The target was a bacterial protein of the phage baseplate plug family, or possibly one domain of it. Its site brought together a short helix, several strands and the loops around them, a surface rich in aromatic and other nonpolar side chains. The binder was a 112-residue nanobody, numbered here sequentially along its chain rather than by an antibody convention.

The target's sequence was: MEINIIDLKSSDIPCRKKLTIKDETFLLDIKYRGYDERLVVDLYDEFENILGVGEKLVFGVPVFYYMLFDTKGNYNAKFPKQYIIPWSEDGKEKEINLENLGKEWFLGIFDI

The nanobody began as: EVQLVESGGGLVQAGGSLRLSCVASGIDVESSTLAWYRQPPGNERDWVATIILLFLDYADSVKGRFTVSRDNAKNTLYLQMNSLEPEDTATYYCWDRREDIWGQGTLVTVSS

Modelled complex:
């Protein structure tokens, strides 16, 4: 199965990516947080309404996972209709850091 | 057409173990968002666990006792249940998020 990749490299950070997912537009801010040395993302709809802020990127963990579903398991309709997941070409865990972005790991877009 | 078929339920004494199976057709368990739910007698259906690629999430009540895994060659999702307690008595269902399809369920009865 083909994996769509958000086009990012370390020299882009910090940046905003405009994403089109299932005919909806989202704004994804990617930045480096110096105090804990982590890459974090903020997510907005096309009108810059906040969907989520400060989510740490973790290998294999869907971005904003705990906001994607309500307590009954229904998907939050405000969020993109595909997962955004830090991933690797071989599917094996990689360190999620700035130096390896676009080399060892990437942000992938996956069907729900 | 997506179909999920659970099996492996039965009567087991407290402290025992069971492994439930969910055989899928019409979807690829490797790339699907799948979950286990359970419905105790006379109660609402409760979330047990979710798997997305390599990401696993468990309800607090089962964390450390239950383990989800896949066999991609058999297109099967598993729920390994250890240290079973009477309150684990329920009908267990697997669920596919994309198609919103449930299996028929498999009954687990845990006796004191």
């Amino acid at each position: 199965m083909e994996i769509n990749i958000i086009d990012l490299k370390s020299s882009d950070i910090p940046c905003r990516k405009k994403l089109t997912i299932k005919d909806e537009t989202f704004l994804l801010d990617i930045k480096y947080r110096g105090y804990d040395e982590r890459l974090v993302v903020d997510l907005y709809d096309e009108f810059e309404n906040i969907l989520g802020v400060g989510e740490k990127l973790v290998f294999g963990v869907p971005v904003f996972y705990y906001m994607l579903f309500d307590t009954k398991g229904n998907y939050n309709a405000k969020f993109p209709k595909q997962y955004i997941i830090p991933w690797s070409e071989d599917g094996k865990e990689k360190e999620i850091n700035l130096e390896n972005l676009g080399k060892e790991w990437f942000l992938g877009i996956f069907d729900i | 057409e997506v179909q999920l078929v659970e099996s492996g339920g039965g009567l087991v004494q407290a402290g025992g173990s069971l492994r439930l199976s969910c055989v899928a057709s019409g979807i690829d368990v490797e790339s699907s968002t799948l979950a286990w739910y359970r419905q105790p007698p006379g109660n609402e259906r409760d979330w047990v666990a979710t798997i997305i690629l390599l990401f696993l999430d468990y309800a607090d009540s089962v964390k450390g006792r239950f383990t989800v895994s896949r066999d991609n060659a058999k297109n099967t999702l598993y729920l390994q249940m250890n240290s079973l307690e009477p309150e684990d008595t329920a009908t267990y269902y697997c669920w596919d998020r994309r198609e919103d399809i449930w299996g028929q369920g498999t009954l687990v009865t845990v006796s004191s």

All structures and binding changes came from a computer model that scored predicted interfaces, and none was measured.

At the outset, the binder's CDR2 loop laid I52, L53, L54 and F55 across the target's V61, P62, Y65, Y83, W87 and F110, while its D57 hydrogen-bonded to target Y65. In CDR1, T33 hydrogen-bonded to target Y83, and in CDR3, R97 and R98 reached the target's last residue, I112. Each round changed the best design so far, called the reference, and every swap was in the binder.

The first round tried R97Y in CDR3, and predicted affinity rose. The arginine had rested against target F69 and I112 and hydrogen-bonded to the backbone of G73. Tyrosine gave up that bond, kept both nonpolar contacts and added target Y75. A flat ring probably suited these aromatic neighbors better than a flexible, charged chain did. The Y97 design became the reference.

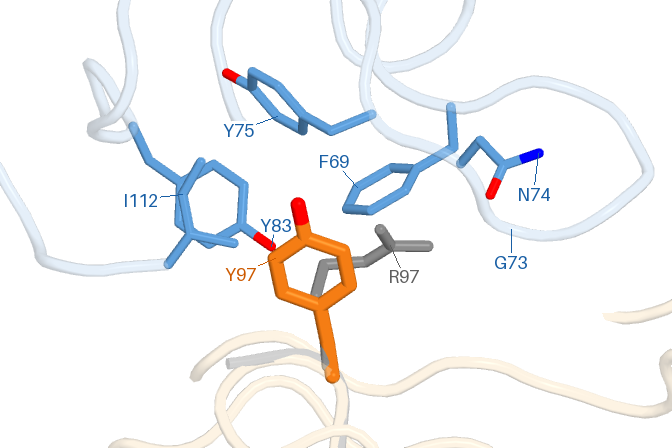
R97Y near target F69, G73, Y75 and I112, with the old side chain in gray, the new in orange and target residues in blue. Here and below, any dashes link polar atoms that lie close in one sampled model; the text counts only contacts that most of the models share.

Round two paired L53I with F55Y in CDR2, and the variant ranked far lower. In the reference, L53 touched target M1, W87 and F110; isoleucine, which branches closer to the backbone, lost M1. Y55 kept the phenylalanine's contacts with target V61, P62 and Y65 and even added a hydrogen bond to Y66. Such modest changes did not readily explain so large a drop.

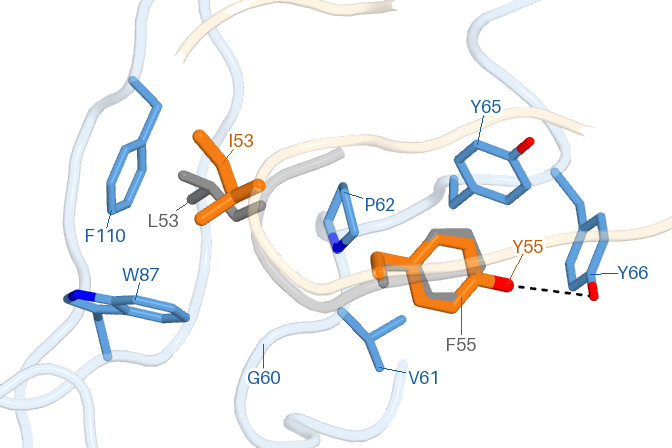
F55Y and L53I beside target V61, P62, Y65, Y66, W87 and F110.

With F55L and Y97N, predicted affinity fell steeply. The model could not place this binder with confidence, so there were no new contacts to read. Two rings had gone at once, one from target V61, P62 and Y65 and the other from F69, Y75 and I112. The smaller replacements may have left both patches poorly covered.

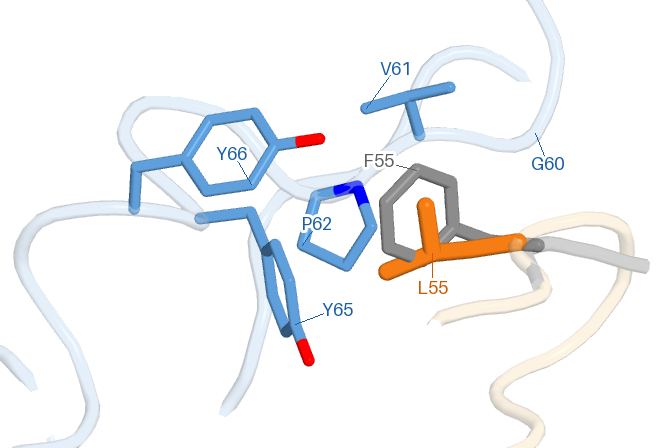
F55L beside target V61, P62 and Y65.

Next came T50L and L54M, both in CDR2, and the result was far inferior by the score. T50 had only grazed target Y65, while L54 had leaned on W87. No reliable pose emerged. A bulkier residue at 50 might have crowded the loop, or the more flexible methionine might have sat less well on the tryptophan.

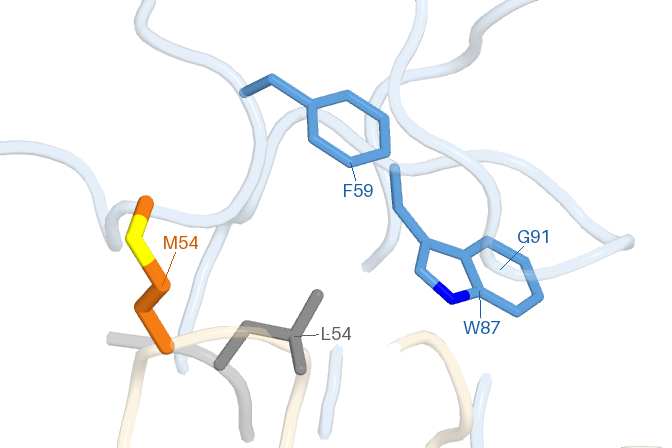
L54M near target F59 and W87.

Round five combined T50S with D57E and ranked far below the reference, with the binder's placement uncertain. Serine removed a methyl group at the fringe of the interface. Glutamate kept the charge of D57 but lengthened it by a carbon, which could have upset its close fit and hydrogen bond with target Y65.

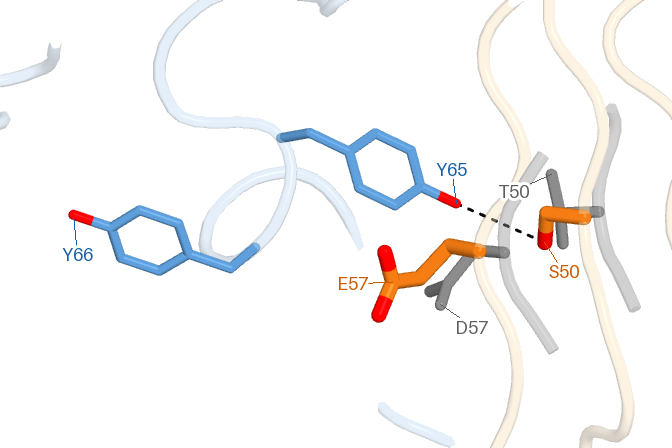
D57E and T50S near target Y65 and Y66.

When D57E was paired with L53E, predicted affinity again fell sharply. No dependable structure resulted. The swap at 53 put a charge where leucine had met target M1, W87 and F110, and burying a carboxylate among nonpolar groups is usually costly. D57E had now featured in two losses, though never alone.

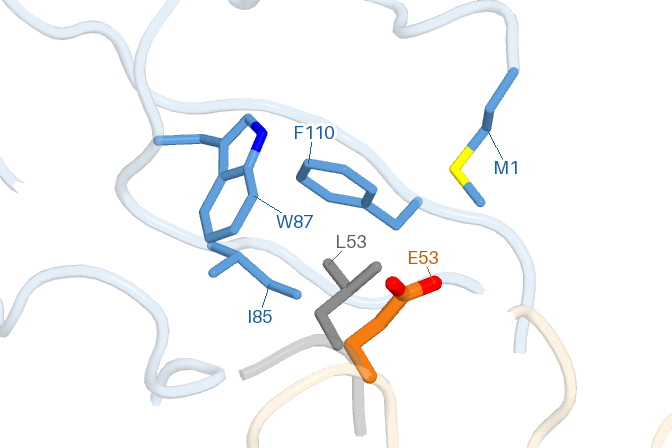
L53E among target M1, I85, W87 and F110.

Round seven made the single swap I52V, and the design ranked lower. Isoleucine had bridged target P62, Y65 and Y83; valine, one carbon smaller, no longer reached Y65. Binder D57 also lost its hydrogen bond to Y65, while picking up a contact with Y66. That one carbon seemed to help seat the loop against the target's helix.

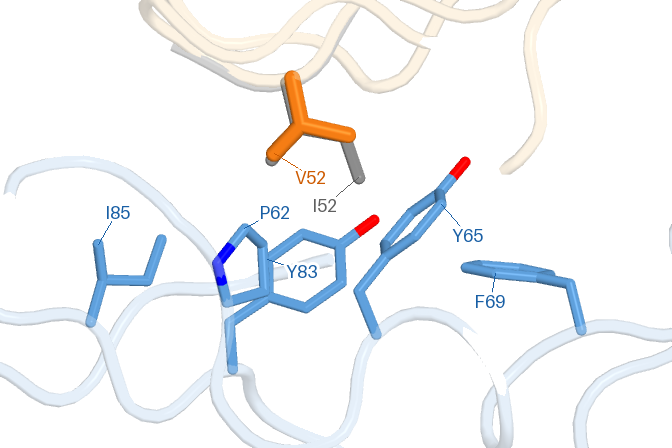
I52V among target P62, Y65 and Y83.

I52M together with F55Y was much inferior by the score, and its pose was unresolved. Methionine offered target P62, Y65 and Y83 a longer, unbranched chain, while tyrosine added a hydroxyl to the ring beside V61. Either could have disturbed the fit, since these two binder positions shared P62 and Y65.

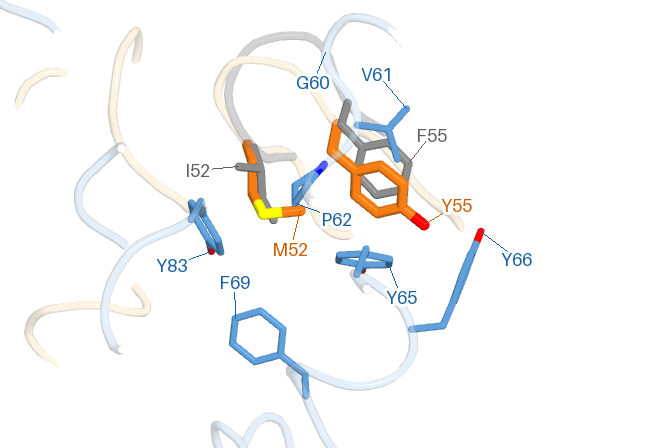
I52M and F55Y, laid onto the earlier design's pose, near target V61, P62, Y65 and Y83.

Round nine brought I52A and L54P, and a large fall in predicted affinity. The model found no convincing arrangement. Alanine stripped away most of the side chain that had spanned target P62, Y65 and Y83. Proline replaced the leucine on W87 and restricted the backbone, possibly reshaping CDR2.

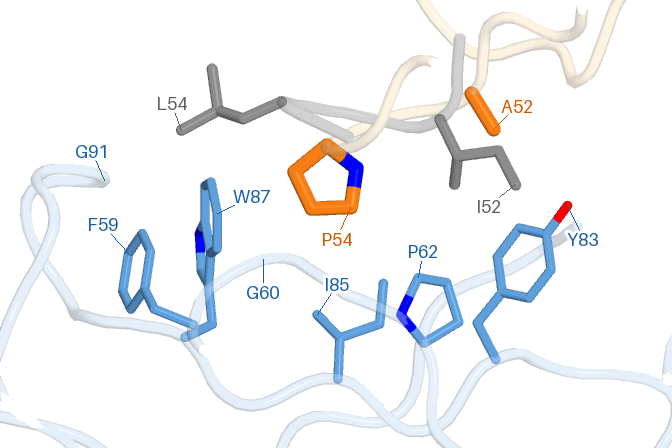
I52A and L54P near target P62, Y83 and W87.

The pair T33M and Y97F ranked much lower, also without a trustworthy pose. In the reference, T33 hydrogen-bonded to target Y83 and touched I112; methionine was larger and had no hydroxyl to make that bond. Phenylalanine kept the ring that had faced target F69, Y75 and I112, so it looked the milder change, but the two effects could not be separated.

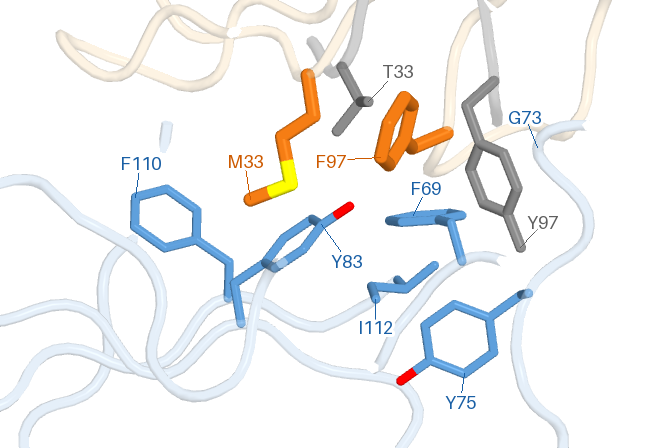
Y97F and T33M near target F69, Y75, Y83 and I112.

At the same two positions, T33N and Y97S sent predicted affinity far down. The complex could not be modelled confidently. Asparagine could in principle still hydrogen-bond to target Y83, though with a different reach from threonine, and serine left almost nothing to cover F69 and Y75.

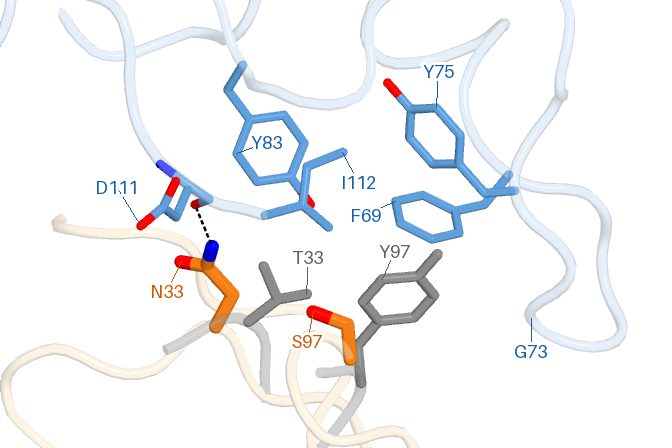
T33N and Y97S near target F69, Y75, Y83 and I112.

Round twelve tried Y97R with R98S, which proved far inferior by the score. The restored R97 regained its bond to the backbone of target G73 and lost Y75, undoing the first swap. R98 had hydrogen-bonded to the backbone of target I112, whereas serine only brushed that residue. The drop was larger than the first round's gain, hinting that the long, positive side chain at 98 mattered too.

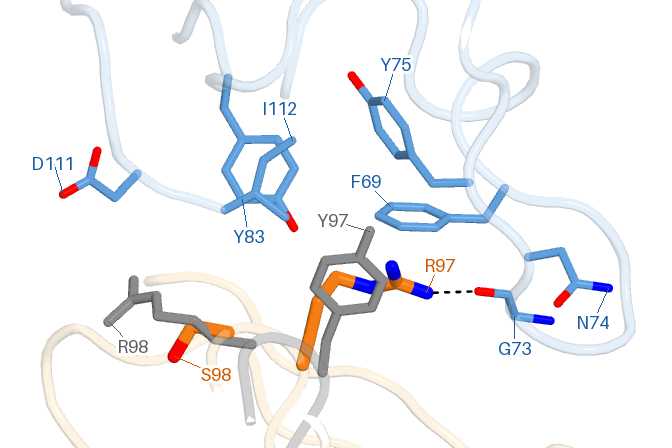
Y97R and R98S near target F69, G73, Y75 and I112.

With D57S and R98E, the design ranked well down, by a large margin, and no pose was credible. Both residues had supplied hydrogen bonds, D57 to target Y65 and R98 to the backbone of I112. Serine may have been too short for the first, and glutamate brought a negative charge toward the target's acidic D111 and chain end.

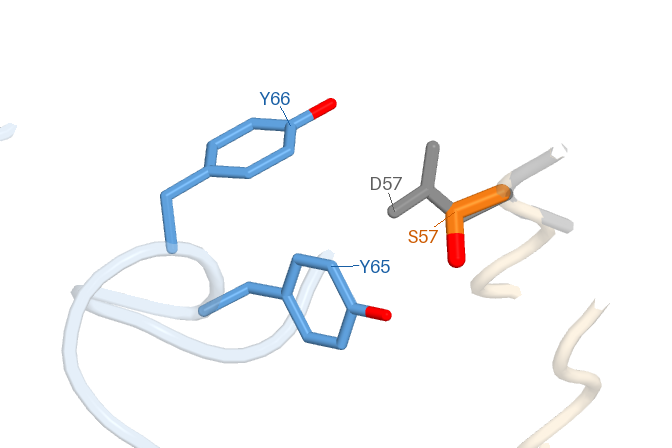
D57S, laid onto the earlier design's pose, near target Y65 and Y66.

For I52Q with Y97F, predicted affinity fell heavily, leaving the binding geometry in doubt. Glutamine put a polar amide among the rings of target P62, Y65 and Y83, a plausible cause. Still, this was the second loss to include Y97F, so removing the tyrosine's hydroxyl could not be assumed harmless.

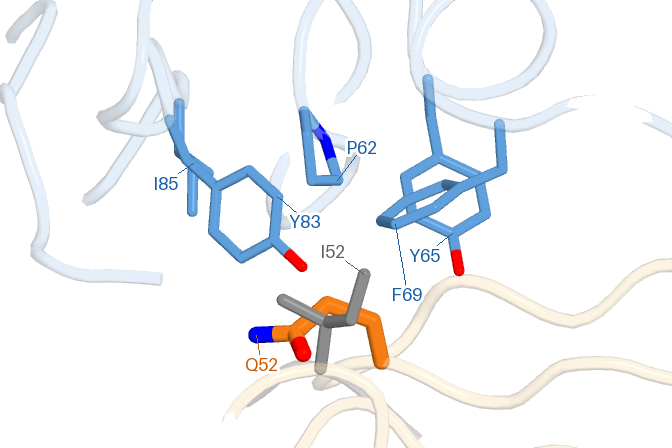
I52Q among target P62, Y65 and Y83.

Round fifteen tested I52R alone, and it ranked far lower. The model could not settle on a pose. Here one swap was responsible: a long, charged chain had replaced the compact hydrocarbon between target P62, Y65 and Y83. Taken with the valine result, this suggested a space particular about both size and chemistry.

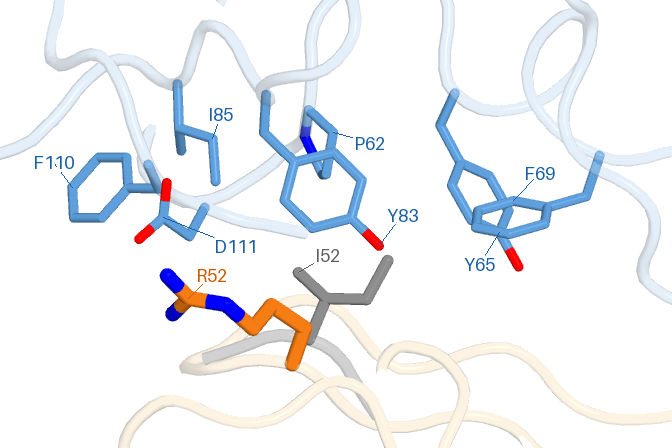
I52R, laid onto the earlier design's pose, near target P62, Y65 and Y83.

Another single swap, Y97D, was greatly inferior by the score. Aspartate hydrogen-bonded to target Y83 but gave up F69, Y75 and I112, and binder R98 lost its backbone bond to I112. New contacts appeared from binder S31, T33 and L53 to target M1, Y83 and I85, respectively. Evidently these did not make up for trading a broad ring for a small, charged group.

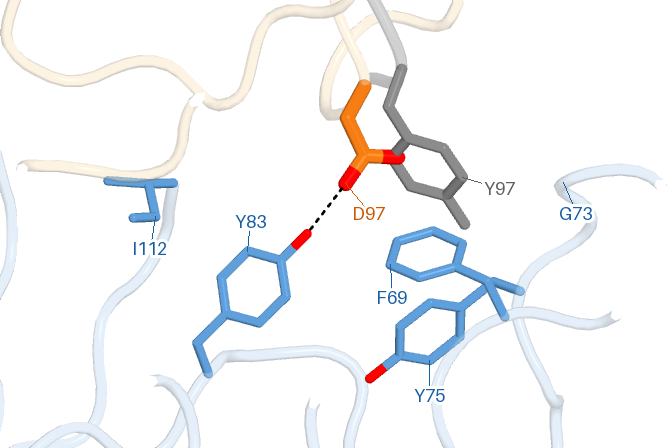
Y97D near target F69, Y75, Y83 and I112.

Round seventeen joined L54I to Y97W, and predicted affinity rose. Leucine had touched only target W87; isoleucine kept it and added F59 and G60. Tryptophan retained target F69, Y75 and I112 and extended to Y83. Elsewhere, binder S31 met target M1, T33 settled against Y83, and R98 moved its backbone hydrogen bond from I112 to D111. Broader nonpolar coverage was the likely benefit, though neither swap could be credited alone. Both were carried into the new reference.

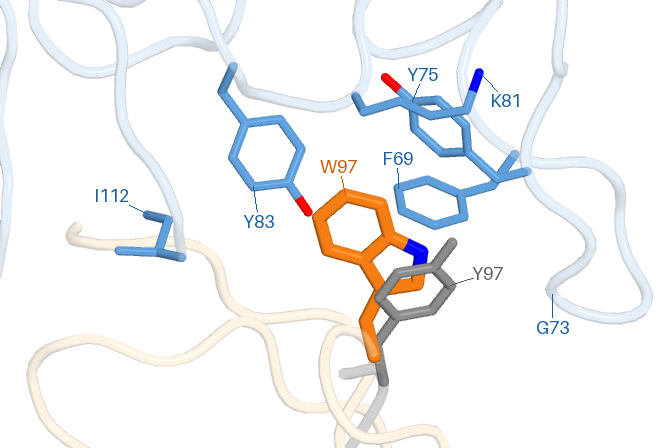
Y97W among target F69, Y75, K81, Y83 and I112.

Then came S31D and T33S in CDR1, and this design was superior by the score. D31 touched target M1 as the serine had. S33 preserved the threonine's hydrogen bond and contact with target Y83 and also reached I112. Binder W97 lost I112, while R98 gained a close contact with D111. Keeping the hydroxyl on a smaller side chain may have eased the fit, but these contacts did not clearly explain the gain. Both swaps were kept.

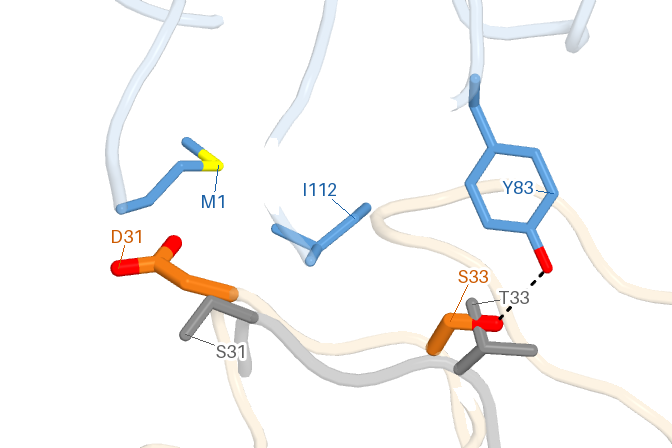
T33S and S31D near target M1, Y83 and I112.

That design was the best overall, carrying S31D, T33S, L54I and R97W relative to the start. It ranked far higher than the starting nanobody, and its interface was predicted with confidence. In that model, binder W97 lay against target Y75, K81 and Y83, and framework residue E44 formed a salt bridge with target K72.

Its sequence was: EVQLVESGGGLVQAGGSLRLSCVASGIDVEDSSLAWYRQPPGNERDWVATIILIFLDYADSVKGRFTVSRDNAKNTLYLQMNSLEPEDTATYYCWDWREDIWGQGTLVTVSS

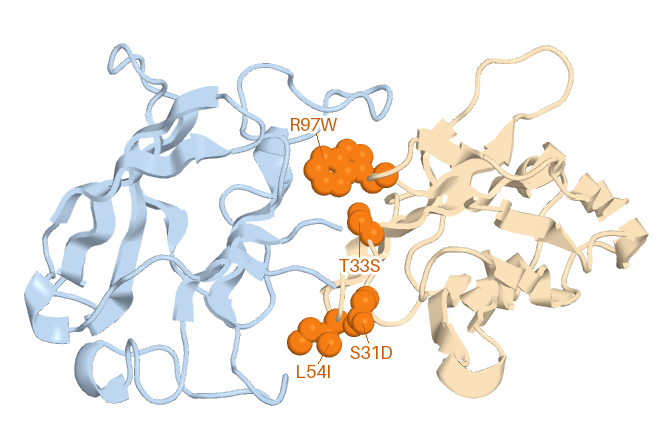
The final complex, with the target in pale blue, the binder in pale orange and side chains that differ from the start as orange spheres.

So what did this target want from a binder? The predictions favored a nonpolar CDR2, with isoleucine at 52 between target P62, Y65 and Y83, leucine at 53 on W87 and F110, isoleucine at 54 reaching F59, G60 and W87, and phenylalanine at 55 over V61, P62 and Y65. At binder position 97 they favored a large aromatic side chain, tyrosine or tryptophan, against target Y75 and its neighbors. Around that core, the higher-ranking designs kept a small hydroxyl-bearing residue at 33 for target Y83, aspartate at 57 for Y65, and arginine at 98 for D111 and I112.

The clearest things to avoid, by the predictions, were shrinking or charging position 52 and putting aspartate at 97. The other preferences rested on paired swaps and were less certain. A new hydrogen bond was no guarantee of a higher rank: the predictions mostly favored side chains that fitted and covered the target's aromatic surface while leaving the polar anchors around it in place.